The target is the mutator protein MutT4 from Streptomyces. The site on it combines a largely hydrophobic stretch of strands, parts of the neighboring helices and the C-terminal tail.

Target sequence: MTHPQRPVGHRPPPHPDDGSVVSSGQASLNGSAAPAPWVAGAVVAHEGRVLLVRRRVAEGQLSWQFPAGKVEPGESFEEAAVRETKEEAGVDVLAVAPLGKRVHPITGRRVSYTACELAGGTAYVADVDEIAEVAWVALSEIPRYIPYGLFEPVQRHLDVVLQP

The starting design is a helical minibinder of 92 residues: DKVLEEIAKELIKEAEKIKDKSKKINPKEEKKLEKIVKRKVKKYRKKPEGKNITLRSVKRQLAKLSIENKKYKKQFRLLYRAIVKQLEKEAQ

The binder's third and fourth helices lie against target residues including Leu94, Val96, Glu117 and Val160. Every structure and binding effect described here is computed, not measured. Each variant changes one binder residue and is compared with the baseline, the best design so far.

## Aspartate at 66

What happens when serine 66, in the third helix, changes to aspartate?

Prediction: The variant scores far below the baseline. Ser66 only grazes target Leu94, and with aspartate no reliable bound arrangement emerges. A charge beside that hydrophobic side chain may be costly to strip of water.

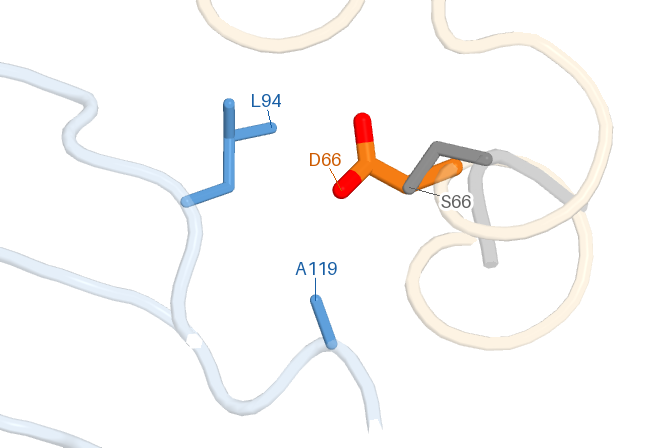
Serine 66 (gray) to aspartate (orange), overlaid on the baseline pose, with target Leu94 and Ala119 in blue. Each close-up shows one of several predicted models, with close polar atoms joined by dashes; a bond that most other predictions lack is treated as absent in the text.

## Histidine at 56

How does arginine 56 to histidine, also in the third helix, fare?

Prediction: The two designs score about level, so arginine stays. Arg56 touches target Gln163 and hydrogen-bonds to the target backbone at Val160 and Gln163. Histidine loses those bonds but rests against both Val161 and Gln163, which may compensate.

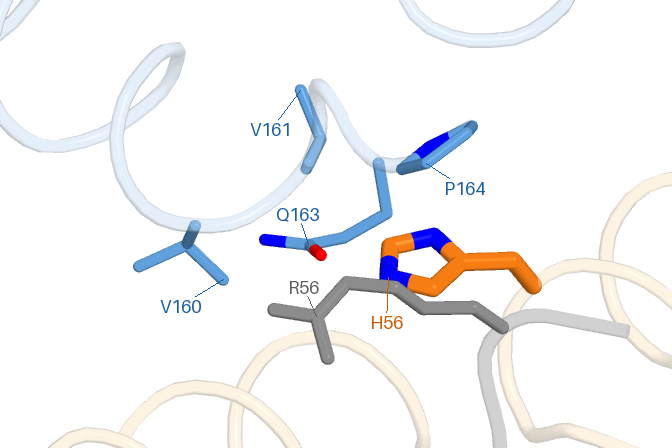
Arginine 56 to histidine, with target Val160, Val161, Gln163 and Pro164.

## Aspartate at 56

What about arginine 56 to aspartate?

Prediction: This change is expected to diminish binding, and the binder's placement becomes uncertain. Aspartate cannot donate hydrogen bonds as arginine does, so it probably suits the backbone carbonyls near the target's tail poorly.

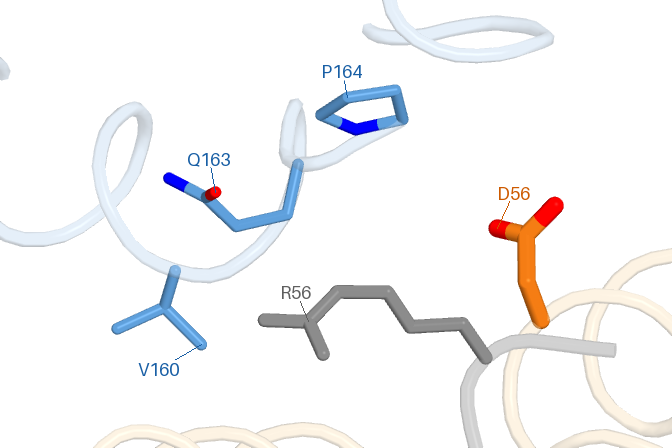
Arginine 56 to aspartate, with target Val160, Gln163 and Pro164.

## Tyrosine at 87

In the fourth helix, what does leucine 87 to tyrosine do?

Prediction: The variant is inferior by the score. Leu87 makes a hydrophobic contact with target Val160, whereas tyrosine yields no dependable model of the complex. Its larger, hydroxyl-tipped ring may fit poorly here.

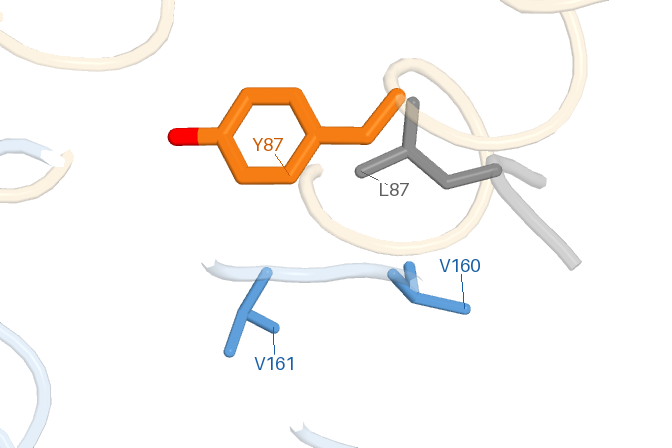
Leucine 87 to tyrosine, with target Val160 and Val161.

## Asparagine at 87

And leucine 87 to asparagine?

Prediction: Computed affinity is much lower, and the binder has no clear resting place. Asparagine is near leucine in size but polar, which suggests that target Val160 prefers a nonpolar partner.

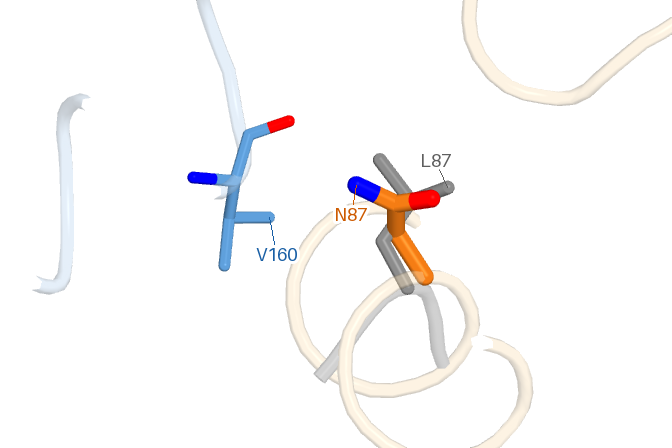
Leucine 87 to asparagine, overlaid on the baseline pose, with target Val160.

## Leucine at 81

What follows from arginine 81 to leucine, in the fourth helix?

Prediction: It scores below the baseline. Arg81 has only a glancing contact with target Val96, and the leucine variant cannot be placed reliably. The contacts do not explain the loss.

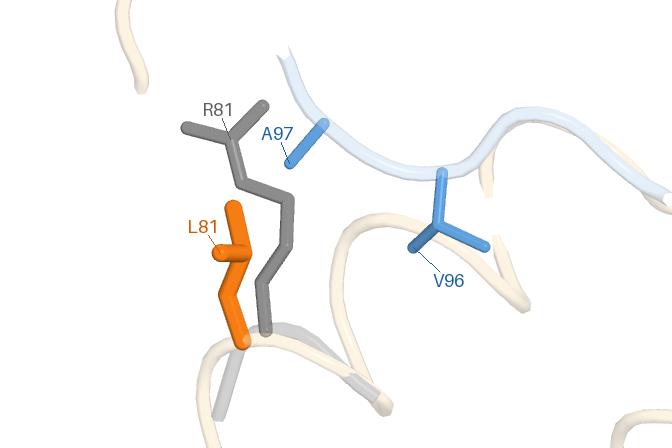
Arginine 81 to leucine, with target Val96 and Ala97.

## Phenylalanine at 67

How does the design respond to isoleucine 67 to phenylalanine, in the third helix?

Prediction: Modelled affinity is essentially unchanged, and isoleucine stays. The ring keeps the contact with target Ala119 and also reaches Asp92 and Leu94. Elsewhere, binder Arg60 gains a salt bridge to target Glu47, while binder Leu87 leaves target Val160. These shifts may cancel.

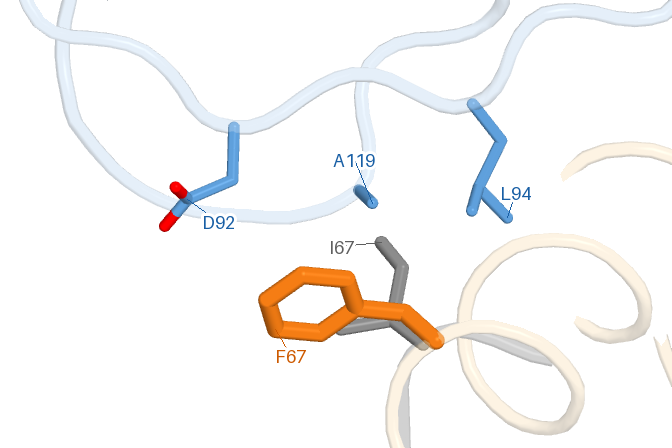
Isoleucine 67 to phenylalanine, with the baseline overlaid on the new pose beside target Asp92, Leu94 and Ala119.

## Leucine at 77

What is the effect of arginine 77 to leucine, in the fourth helix?

Prediction: The variant roughly ties with the baseline and is not adopted. Leucine still touches target Val96 but gives up a salt bridge to Glu78 and a hydrogen bond to the Ala95 backbone. Binder Tyr80 also loses its hydrogen bond to target His157. Binder Arg60 now meets target Glu47 in a salt bridge, possibly offsetting the losses.

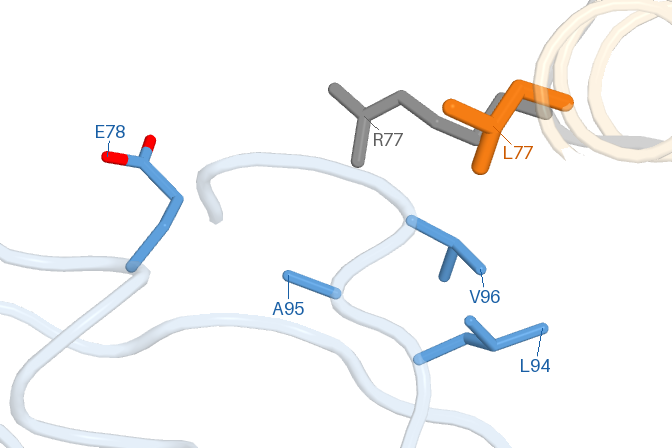
Arginine 77 to leucine, with target Glu78, Leu94, Ala95 and Val96.

## Glutamate at 59

Back in the third helix, what comes of lysine 59 to glutamate?

Prediction: Binding is predicted to diminish sharply. Lys59 forms a salt bridge with target Glu117, and the variant has no trustworthy bound structure. The likely cause is that an attractive pair becomes two repelling acids.

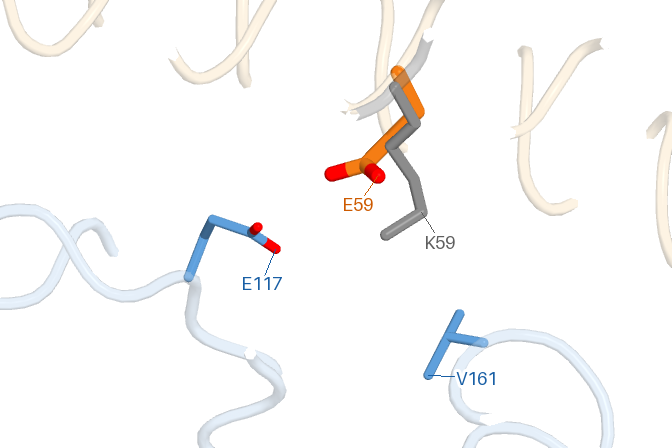
Lysine 59 to glutamate, with target Glu117 and Val161.

## Asparagine at 56

How does arginine 56 to asparagine compare?

Prediction: It scores above the baseline and replaces it. Asparagine keeps the hydrogen bonds to the target backbone at Val160 and Gln163 and adds contact with Val161. Binder Thr54 now touches target Pro164 and bonds to its backbone, while binder Arg60 bonds to the backbone of target Gln163.

Unlike aspartate, this short amide can donate hydrogen bonds, and it may let its neighbors approach the tail more closely.

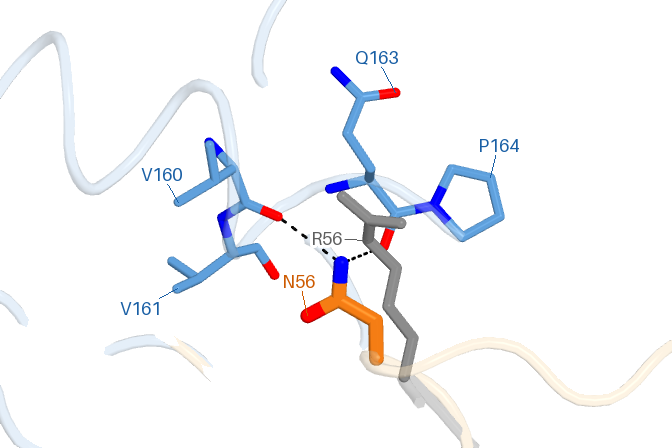
Arginine 56 to asparagine, with target Val160, Val161, Gln163 and Pro164.

## Leucine at 63

With Asn56 in place, what does alanine 63 to leucine do in the third helix?

Prediction: The variant is far superior by the score and becomes the baseline. Alanine scarcely reaches target Glu117, while leucine sits against it. Binder Tyr80 gains a hydrogen bond to that glutamate, and binder Arg81 meets target Ala97.

Some contacts go: binder Phe76 leaves Glu117, and target Gln163 loses its packing with binder Asn56 and its bond to binder Arg60. Leucine plausibly outweighs these by filling a gap and sheltering the polar interactions around Glu117.

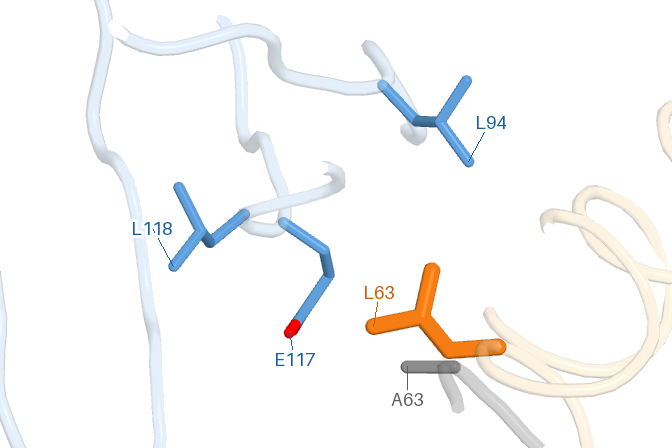
Alanine 63 to leucine, with target Leu94, Glu117 and Leu118.

## Phenylalanine at 88

What happens with glutamate 88 to phenylalanine, near the end of the fourth helix?

Prediction: The change is expected to boost binding, and it joins Asn56 and Leu63 in the baseline. Glutamate contacts only target Val160, whereas the ring also lies against Arg156 and His157. A broad nonpolar face seems to cover this target helix better.

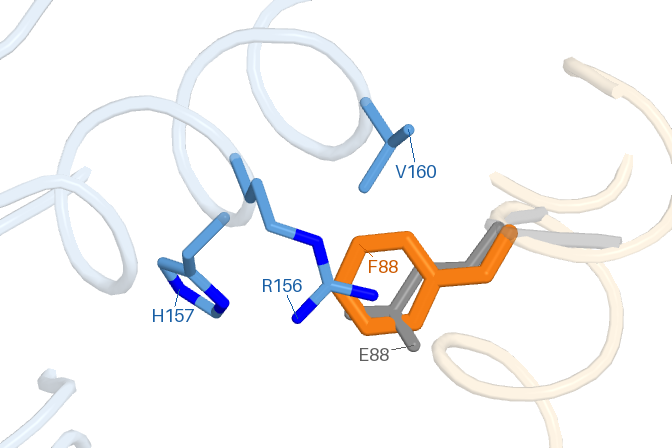
Glutamate 88 to phenylalanine, with target Arg156, His157 and Val160.

## Proline at 67

Where does isoleucine 67 to proline leave the design?

Prediction: It scores far below the baseline. Isoleucine leans on target Ala119, but with proline the binding arrangement is unresolved. Since phenylalanine is tolerated here, the trouble probably lies in the backbone: proline lacks the amide hydrogen that helps hold a helix together.

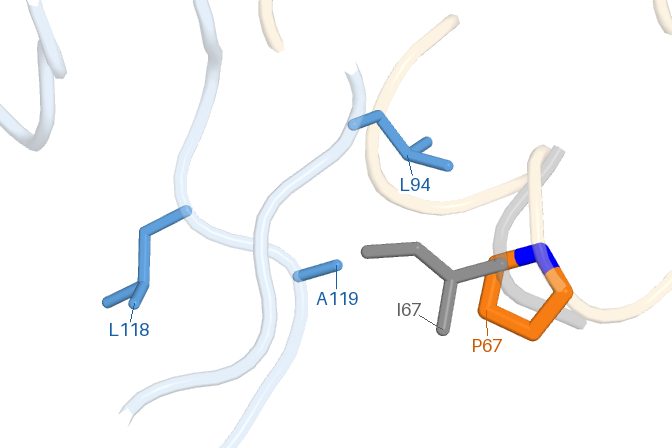
Isoleucine 67 to proline, overlaid on the baseline pose, with target Leu94, Leu118 and Ala119.

## Arginine at 88

What does phenylalanine 88 to arginine bring?

Prediction: Computed affinity is lower. Arginine retains contact with target Val160 but loses Arg156 and His157, and binder Arg81 loses a hydrogen bond to the backbone of target Val96. Neither glutamate nor arginine matches the ring's coverage, so shape and hydrophobicity appear to matter here.

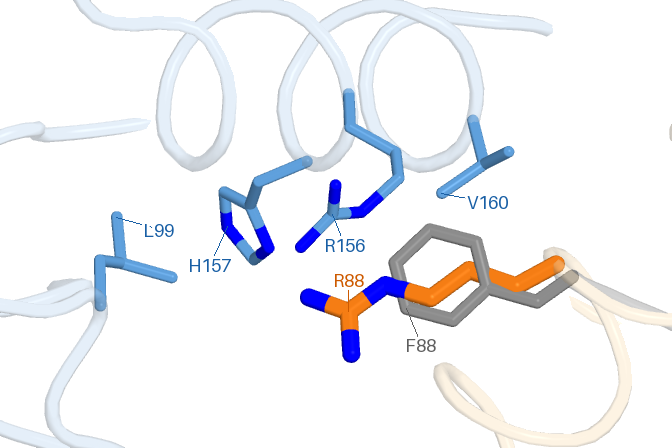
Phenylalanine 88 to arginine, with target Leu99, Arg156, His157 and Val160.

## Arginine at 66

How does serine 66 to arginine turn out?

Prediction: The variant is markedly inferior by the score. Arginine makes fuller contact with target Leu94 than serine does, yet hydrogen bonds vanish between binder Tyr80 and target His157, and between binder Arg81 and the target's Val96 backbone. Together with the aspartate result, this suggests a spot suited to something small and uncharged.

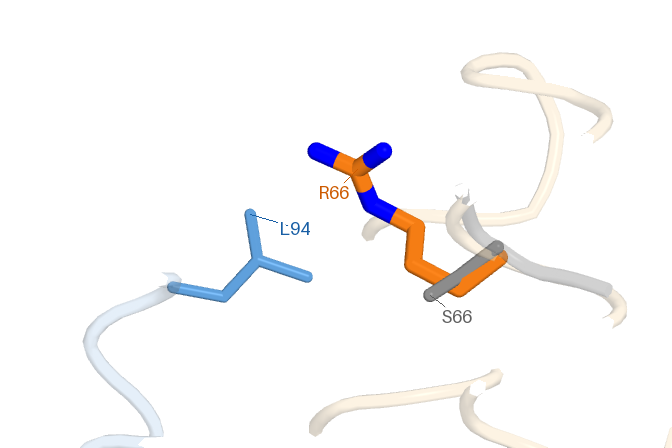
Serine 66 to arginine, with target Leu94.

## Tryptophan at 56

What results from asparagine 56 to tryptophan?

Prediction: It scores below the baseline. Tryptophan keeps the bonds to the target backbone at Val160 and Gln163 but rests on Gln163 instead of Val161. Binder Thr54 loses its bond to target Pro164, and binder Lys59 and Phe88 lose contact with target Val161 and His157, respectively. The bulky ring may hold the surrounding surfaces apart.

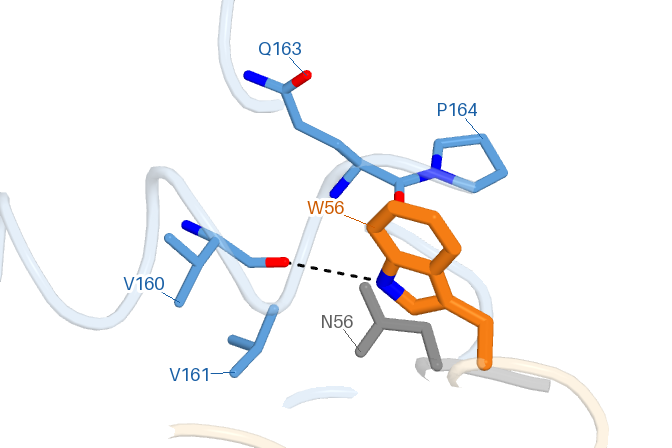
Asparagine 56 to tryptophan, with target Val160, Val161, Gln163 and Pro164.

## Valine at 54

In the loop before the third helix, what does threonine 54 to valine do?

Prediction: Modelled affinity is far lower. Threonine touches target Pro164 and hydrogen-bonds to its backbone, while valine makes no lasting target contact. Binder Asn56 loses its bond to target Val160, and both it and binder Lys59 part from target Val161. Valine has a methyl in place of threonine's hydroxyl, so that hydroxyl probably helps anchor the tail.

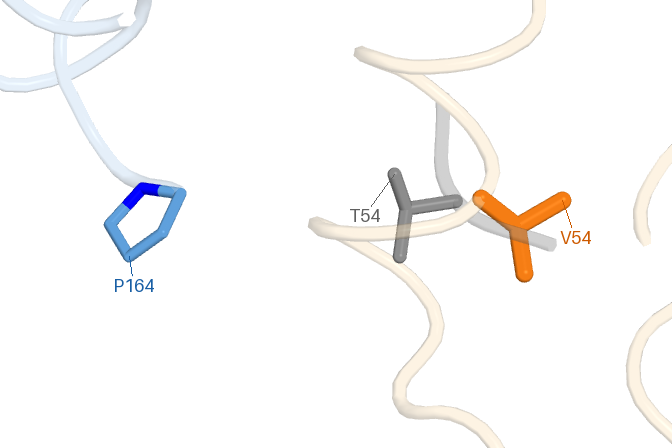
Threonine 54 to valine, with target Pro164.

## What MutT4 wants from a binder

The best design carries arginine 56 to asparagine, alanine 63 to leucine and glutamate 88 to phenylalanine. It scores far above the start, and its interface is predicted with confidence.

Final sequence: DKVLEEIAKELIKEAEKIKDKSKKINPKEEKKLEKIVKRKVKKYRKKPEGKNITLNSVKRQLLKLSIENKKYKKQFRLLYRAIVKQLFKEAQ

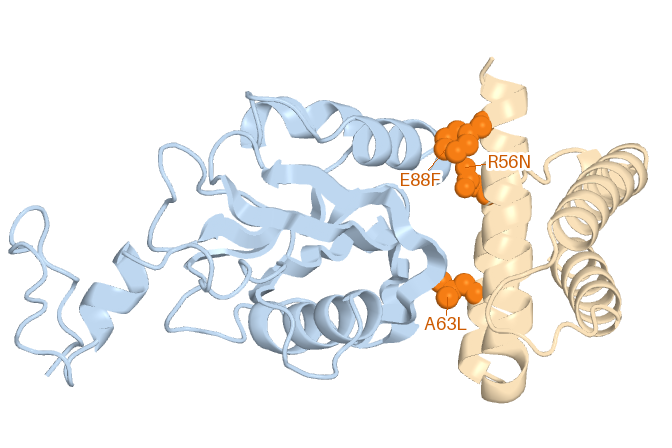
The final complex, with the target pale blue, the binder pale orange and the changed side chains as orange spheres.

At the target's tail, the predictions favor compact hydrogen-bond donors, binder Thr54 and Asn56. Around target Glu117, they favor a positive charge at binder position 59 and leucine's nonpolar bulk at 63. Beside target Val160, they favor binder Leu87 and an aromatic ring at 88.

Binder Lys73, Phe76 and Tyr80 cover the target strands, with Tyr80 bonding to target Glu117 and His157, though no variant tests these positions. Binder Arg81, which bonds to the target's Val96 backbone, is preferred over leucine. There is some freedom at binder positions 67 and 77, which tolerate phenylalanine and leucine, respectively.

The predictions disfavor an acid at binder position 56 or 59, tryptophan at 56, either charge at 66 or 88, proline at 67, tyrosine or asparagine at 87, and removal of the hydroxyl at 54.